The target is mycoredoxin Mrx1, from the Terrabacteria group.

Target sequence: MTNAALTMYTTSWCGYCFRLKTALKAQGIAYDEVDIEQDSAAADFVSSVNGGNRTVPTVKFADGSTMTNPSASEVKAKLTG

Starting minibinder: SNNEKEERMRKVDKMIALIENDSQGMIDYAEKNGSPPSEKAIERIKRARFKKIDKFESPELRADLKDFVRAAIRHARRVIKEILA

The two are predicted to dock like this:
């Protein structure tokens, strides 16, 4: 298990999730991934930060803040800012 | 260069869209015909997409894209099962 700076909540069938993962990998940014279809507590968390919707991708940072459907640039800015 | 990175991501975006269209095409077929596409037809769709994916240079990206194709097929099967239930 790696100690990543962020957690990405995804489903396996999610084009925006795939794109974000690909972009972060290309920039060498490590993340933990949680498939909310396989983890009901994770799905509930995502719903709680998205007004009741299980919107993916949702990114959670080490400080507990979240971004919903962010760009790789927005994620990088948060990690470096 | 940033243009090269942007072009790589544009190719990935195009492939994502093609895979999404494959999934929707299977669903549309089932809605229209009252039955799922045959297993042979699904296999042909998968093989055709894998062939295009094989043209990507990164082994990791090829594997990830193939996993996404498999997810697209699973999604289509779930939706079709609900439609035809």
């Amino acid at each position: 298990m790696t100690n990543a700076a962020l957690t990405m909540y995804t489903t396996s069938w999610c084009g925006y999730c795939f794109r974000l993962k690909t972009a972060l990998k290309a920039q060498g940014i490590a993340y933990d991934e949680v498939d909310i279809e396989q983890d009901s507590a994770a799905a509930d968390f995502v719903s709680s930060v998205n007004g009741g919707n299980r919107t993916v991708p949702t990114v959670k940072f080490a400080d507990g803040s979240t971004m919903t459907n962010p760009s790789a640039s927005e994620v990088k800015a948060k990690l470096t800012g | 260069s940033n243009n090269e990175k942007e072009e790589r991501m544009r190719k990935v975006d195009k492939m994502i869209a093609l895979i999404e269209n494959d999934s929707q095409g299977m669903i549309d077929y089932a809605e229209k015909n009252g039955s799922p596409p045959s297993e042979k037809a699904i296999e042909r769709i998968k093989r055709a997409r894998f062939k295009k994916i094989d043209k990507f240079e990164s082994p990791e990206l090829r594997a990830d894209l193939k996993d996404f194709v498999r997810a697209a097929i699973r999604h289509a099967r779930r939706v079709i099962k609900e439609i035809l239930a």

All structures and binding outcomes described here were predicted computationally, and none was measured in an experiment.

## Trial 1: positions 23, 74 and 78

The binder substitutions S23->I, R74->T and R78->K came out ahead of the starting design in the prediction. In helix 1, I23 gave up the serine's contact with target W13, as binder I19, E20 and A72 also loosened from that ring. In helix 3, T74 lost a faint contact with target S12, and K78 only grazed target E37, where arginine had formed a salt bridge. These losses do not explain the gain. The variant became the parent, the design on which further substitutions were made.

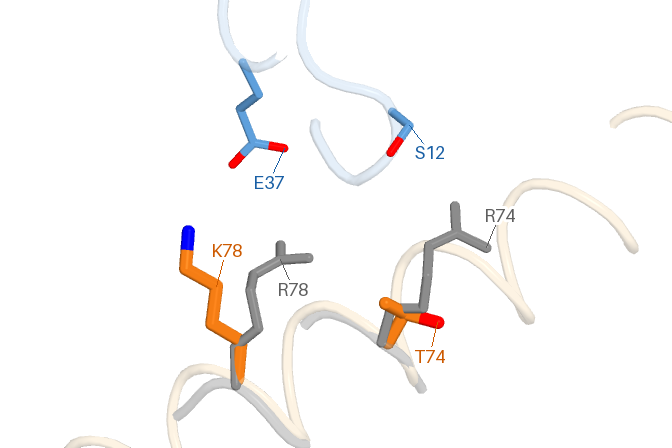
R78->K and R74->T near target S12 and E37, with old side chains in gray, new ones in orange and target residues in blue. These views use one predicted model apiece and draw its polar contacts as dashes; a bond that most other predictions lack is treated as absent in the text.

## Trial 2: positions 9, 72 and 75

M9->N, A72->L and H75->V together fell far behind the parent in the prediction. Binder M9, in helix 1, had rested against target R19, T22 and A23, whereas the shorter, polar asparagine only brushed T22. In helix 3, L72 and V75 both touched target W13, so the lost methionine packing is a plausible, though not isolated, cause.

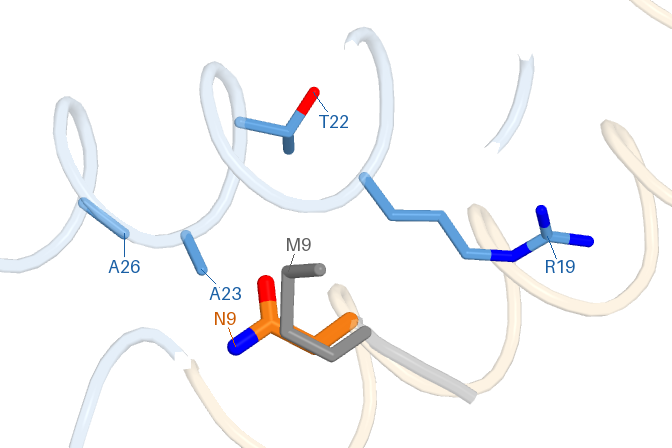
M9->N beside target R19, T22, A23 and A26.

## Trial 3: positions 20, 68 and 78

The combination E20->M, F68->H and K78->E was expected to reduce affinity sharply. Binder F68, in helix 3, had covered target W13, C14, G15 and F18. The smaller, more polar histidine hydrogen-bonded to the target's S12 backbone but left G15. M20 found no lasting partner, and E78 brought a negative charge near target E37. Poorer coverage and repulsion may both have contributed.

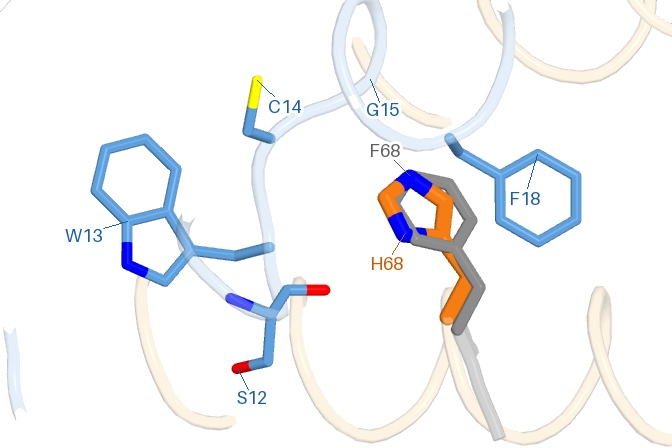
F68->H with target S12, W13, C14, G15 and F18.

## Trial 4: positions 5 and 65

With K5->R and L65->R, the design came out far behind in the prediction. R5 merely traded a faint contact with target A26 for one with Q27. R65, in helix 3, still met target F18, but binder L61 and D64 lost that ring while helix 1 gained contacts. A charge in this hydrophobic cluster may have shifted the fit.

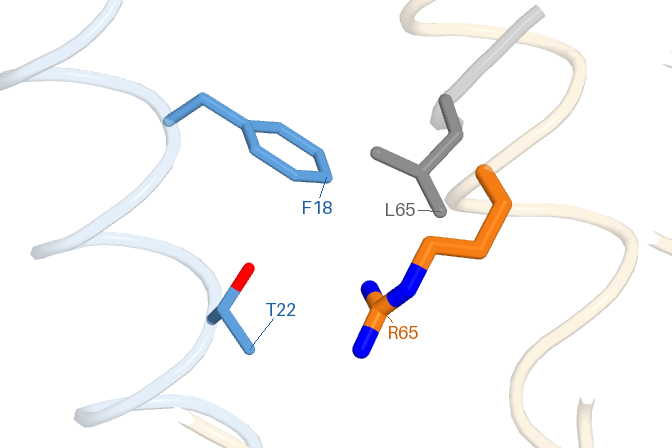
L65->R near target F18 and T22.

## Trial 5: positions 9, 20 and 65

A large drop in predicted affinity followed M9->F, E20->L and L65->V. The rigid F9 kept none of methionine's contacts, and L20 only skimmed target W13 and G15. V65 still reached target F18, but binder L61 no longer did, and helix 1 loosened from target R19 and T22. Hydrophobicity alone was apparently no replacement for shape.

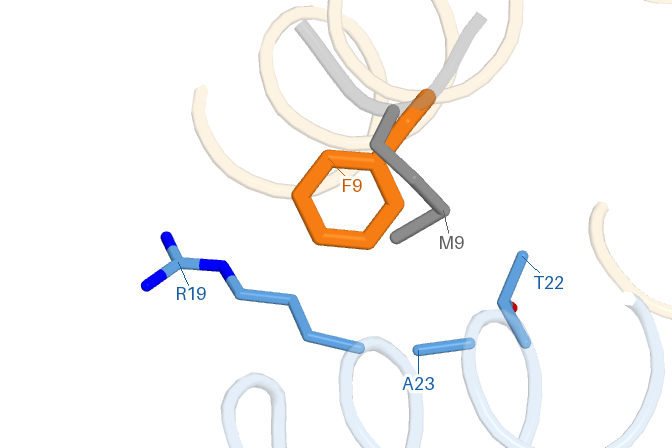
M9->F beside target R19, T22 and A23.

## Trial 6: positions 60, 72 and 78

E60->D, A72->L and K78->R left the design about level in the prediction, and the parent was kept. In helix 3, the shorter D60 lost the salt bridge to target K25, R78 restored the one to target E37, and L72 settled against target W13. These effects may have cancelled or each been small. Leucine's tolerance here points toward M9->N or H75->V as the problem in trial 2.

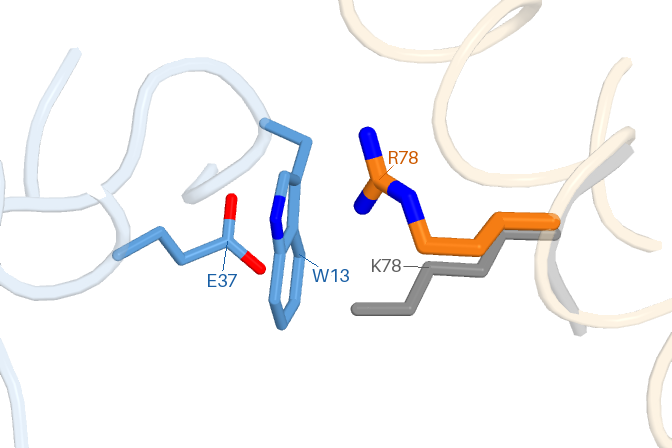
K78->R with target W13 and E37.

## Trial 7: positions 16, 65 and 71

The prediction placed I16->M, L65->I and A71->F far behind the parent. Binder I16, in helix 1, had fitted against target G15, F18 and R19, but methionine retained only F18, and binder V12 slipped off target T22. I65 and the much larger F71 reached the same partners as before, target F18 and S12 respectively. The branched isoleucine at 16 probably filled its site better.

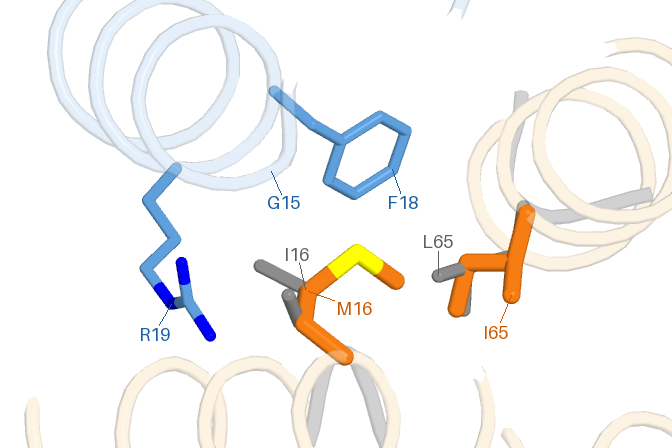
I16->M and L65->I around target G15, F18 and R19.

## Trial 8: positions 9 and 78

M9->Q with K78->P was expected to reduce affinity greatly. Q9 hydrogen-bonded to the target backbone at R19 and A23 and touched T22 and A23, while binder E20 gained a salt bridge to target R19. P78 lost only a weak contact with target E37. The contacts offer little explanation, although proline can disrupt a helix and burying glutamine's amide can be costly.

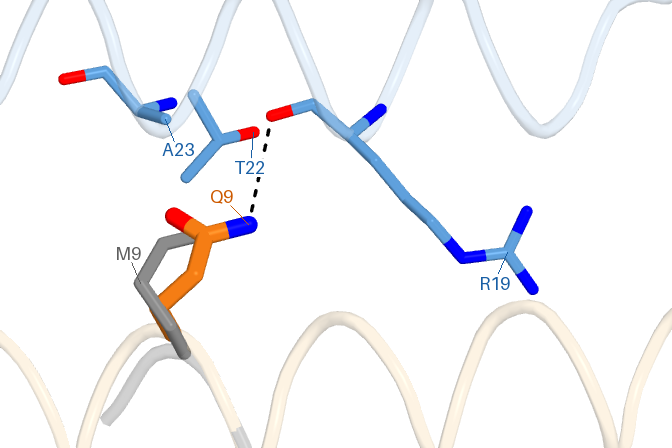
M9->Q beside target R19, T22 and A23.

## Trial 9: positions 61 and 65

L61->I and L65->W put the design far behind in the prediction. Both helix 3 leucines had leaned on target F18. I61 moved to target K25, while W65 spread across F18 and T22. Binder V12 lost both of those residues and M9 lost T22, suggesting that the bulky indole crowded out helix 1.

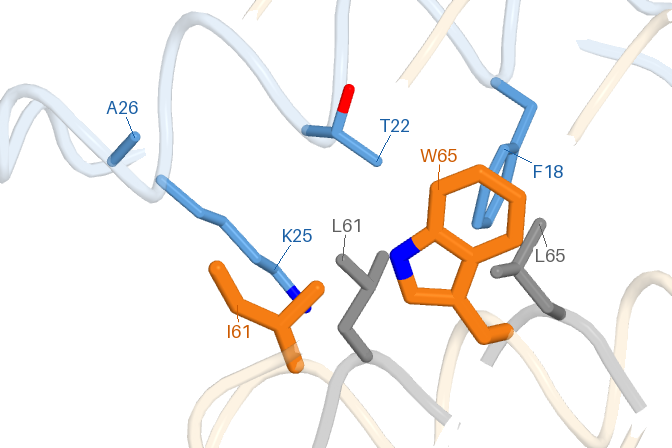
L65->W and L61->I among target F18, T22, K25 and A26.

## Trial 10: positions 13, 16 and 65

Predicted affinity fell steeply with D13->I, I16->F and L65->M. The variant could not be placed reliably on the target, so its contacts are unknown. Isoleucine could not preserve the salt bridge from binder D13, in helix 1, to target R19, and phenylalanine may have been too large for the site of I16.

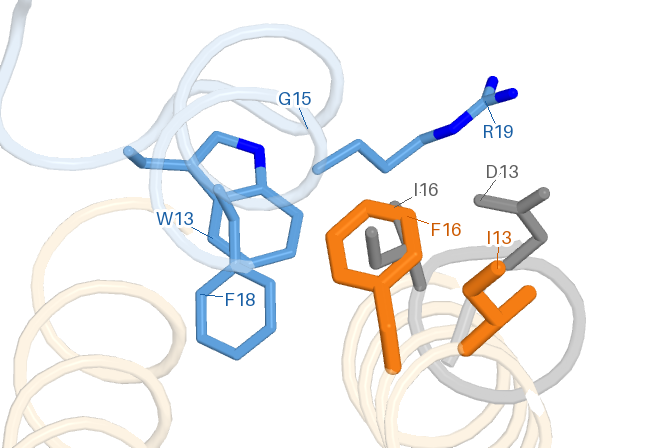
I16->F and D13->I near target W13, G15, F18 and R19.

## Trial 11: positions 20, 68 and 78

E20->V, F68->R and K78->T also came out far behind in the prediction, with no dependable binding orientation. In the parent, E20 and K78 had only fringe contacts, while F68 covered the target from W13 to F18. Replacing that ring with a flexible, charged chain is the likeliest cause.

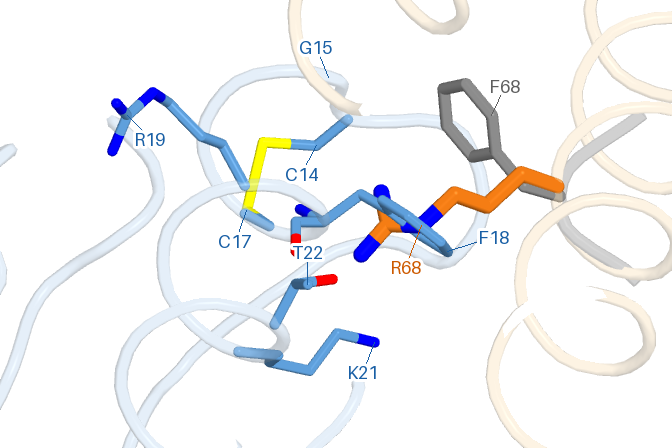
F68->R laid onto the parent's pose, near target C14, G15, F18 and R19.

## Trial 12: positions 13 and 64

The pair D13->Y and D64->E was expected to reduce affinity by a wide margin. E64, in helix 3, kept both the contact with target F18 and the salt bridge to target K25. Y13 touched target R19 and T22 and hydrogen-bonded to the R19 backbone, but gave up the salt bridge, and binder M9 lost R19. Binder E20 paired with that arginine instead, apparently without making up for the disturbance.

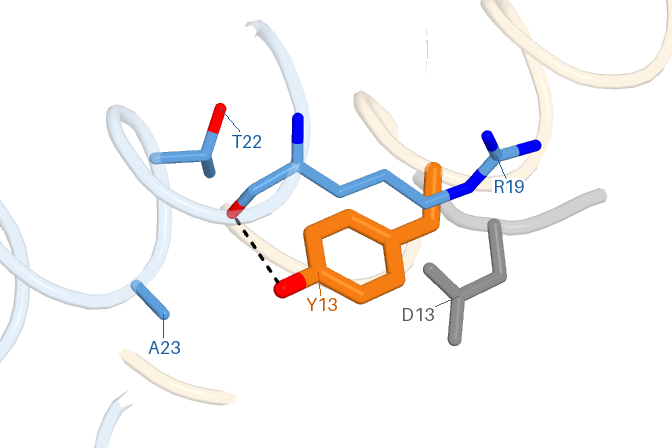
D13->Y beside target R19, T22 and A23.

## Trial 13: positions 6 and 20

E6->A and E20->T, both in helix 1, came out behind in the prediction. Position 6 had no persistent partner before or after, and position 20 exchanged a glancing contact with target G15 for one with W13. So little changed at the interface that the reason is unclear, though both substitutions removed negative charge.

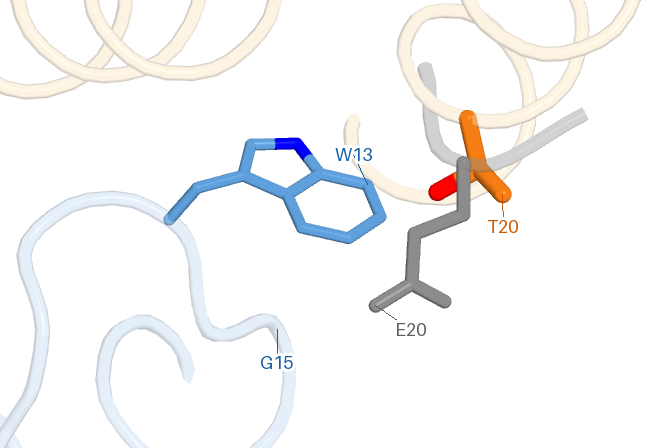
E20->T near target W13 and G15.

## Trial 14: positions 60, 61 and 75

For E60->Y, L61->H and H75->V, the prediction showed a large loss and no trustworthy placement on the target. In the parent, these helix 3 residues had paired with target K25, rested on F18 and touched W13, respectively. Losing the acid, making a hydrophobic position polar and removing the histidine ring could each have mattered.

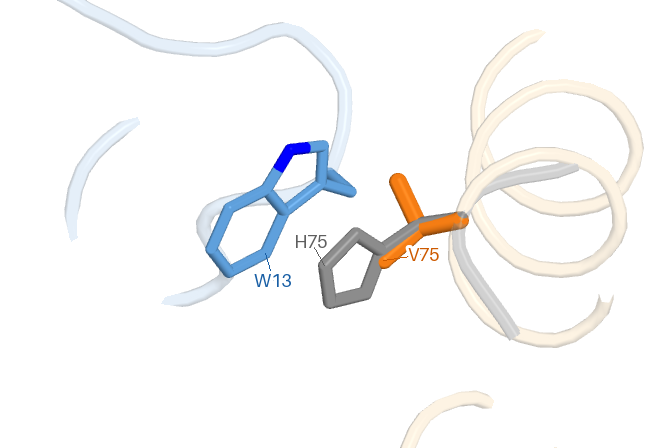
H75->V laid onto the parent's pose, beside target W13.

## Trial 15: positions 5, 20 and 68

K5->E, E20->Q and F68->Y left predicted affinity essentially unchanged, so the parent stayed. Y68 kept all of phenylalanine's contacts and added hydrogen bonds to the target backbone at W13 and G15. Q20 and binder H75 also hydrogen-bonded to target W13, while E5 remained peripheral. The six-membered ring seemed to preserve the fit, and the new bonds may only have repaid the cost of displacing water.

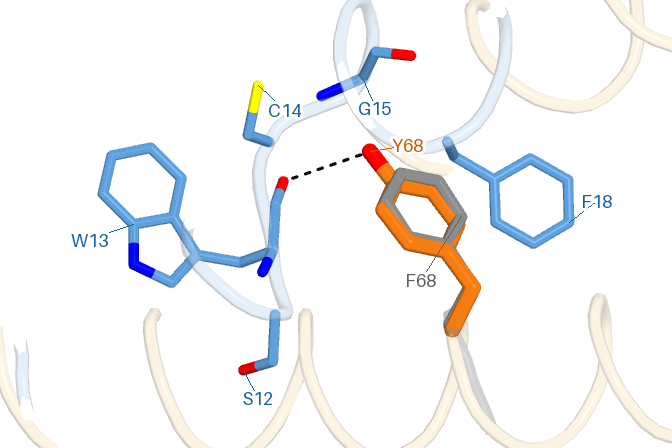
Y68 from F68->Y with target S12, W13, C14, G15 and F18.

## Trial 16: positions 5 and 72

K5->M with A72->N was expected to enhance affinity, and both substitutions were kept. Early in helix 1, lysine had only brushed target A26, whereas the uncharged methionine nestled against A26 and Q27. In helix 3, alanine had scarcely reached target W13, while asparagine lay against it and hydrogen-bonded to its backbone. Either could account for the gain, as both extended the interface while leaving its core intact.

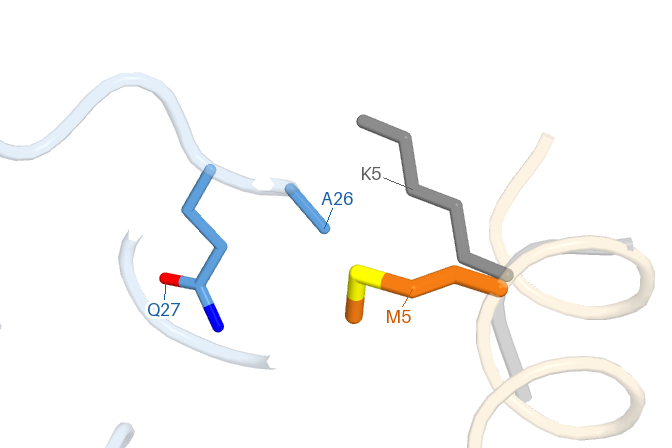
K5->M beside target A26 and Q27.

## The resulting design

The best design carried K5->M, S23->I, A72->N, R74->T and R78->K. It came out far ahead of the starting design in the prediction, with a confidently modelled interface.

Final sequence: SNNEMEERMRKVDKMIALIENDIQGMIDYAEKNGSPPSEKAIERIKRARFKKIDKFESPELRADLKDFVRANITHARKVIKEILA

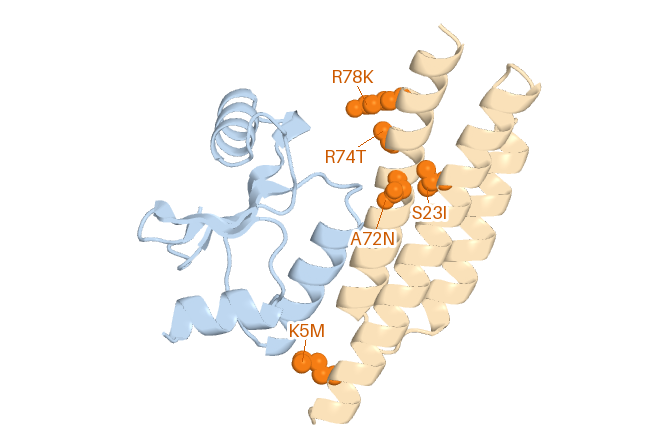
The final complex, with the target in pale blue, the binder in pale orange and side chains that differ from the start as orange spheres.

## What this target wants

Substitutions were always tested in groups, so preferences at single positions are inferences. The predictions favor a closely fitted hydrophobic cluster around target F18, formed by binder V12, I16, L61, L65 and F68. Every variant that replaced L65 fell far behind, even with similar side chains. Position 68 appears to need phenylalanine or tyrosine to cover target W13, C14 and G15 as well.

Along the target helix, the predictions favor flexible, nonpolar methionine at binder position 9, against R19, T22 and A23, and at position 5, against A26 and Q27. Acids flank the cluster, with binder D13 pairing with target R19, and D64 and E60 with target K25, although the E60 bridge seemed less important. At the target's loop, small A71 meets S12, while N72 and H75 offer polar side chains that lie against W13. A salt bridge to target E37 appeared dispensable.

The predictions argue against charge or extra bulk around target F18, replacing binder M9 or D13, and proline within helix 3. They also suggest that added hydrogen bonds are worth little when the existing packing is disturbed.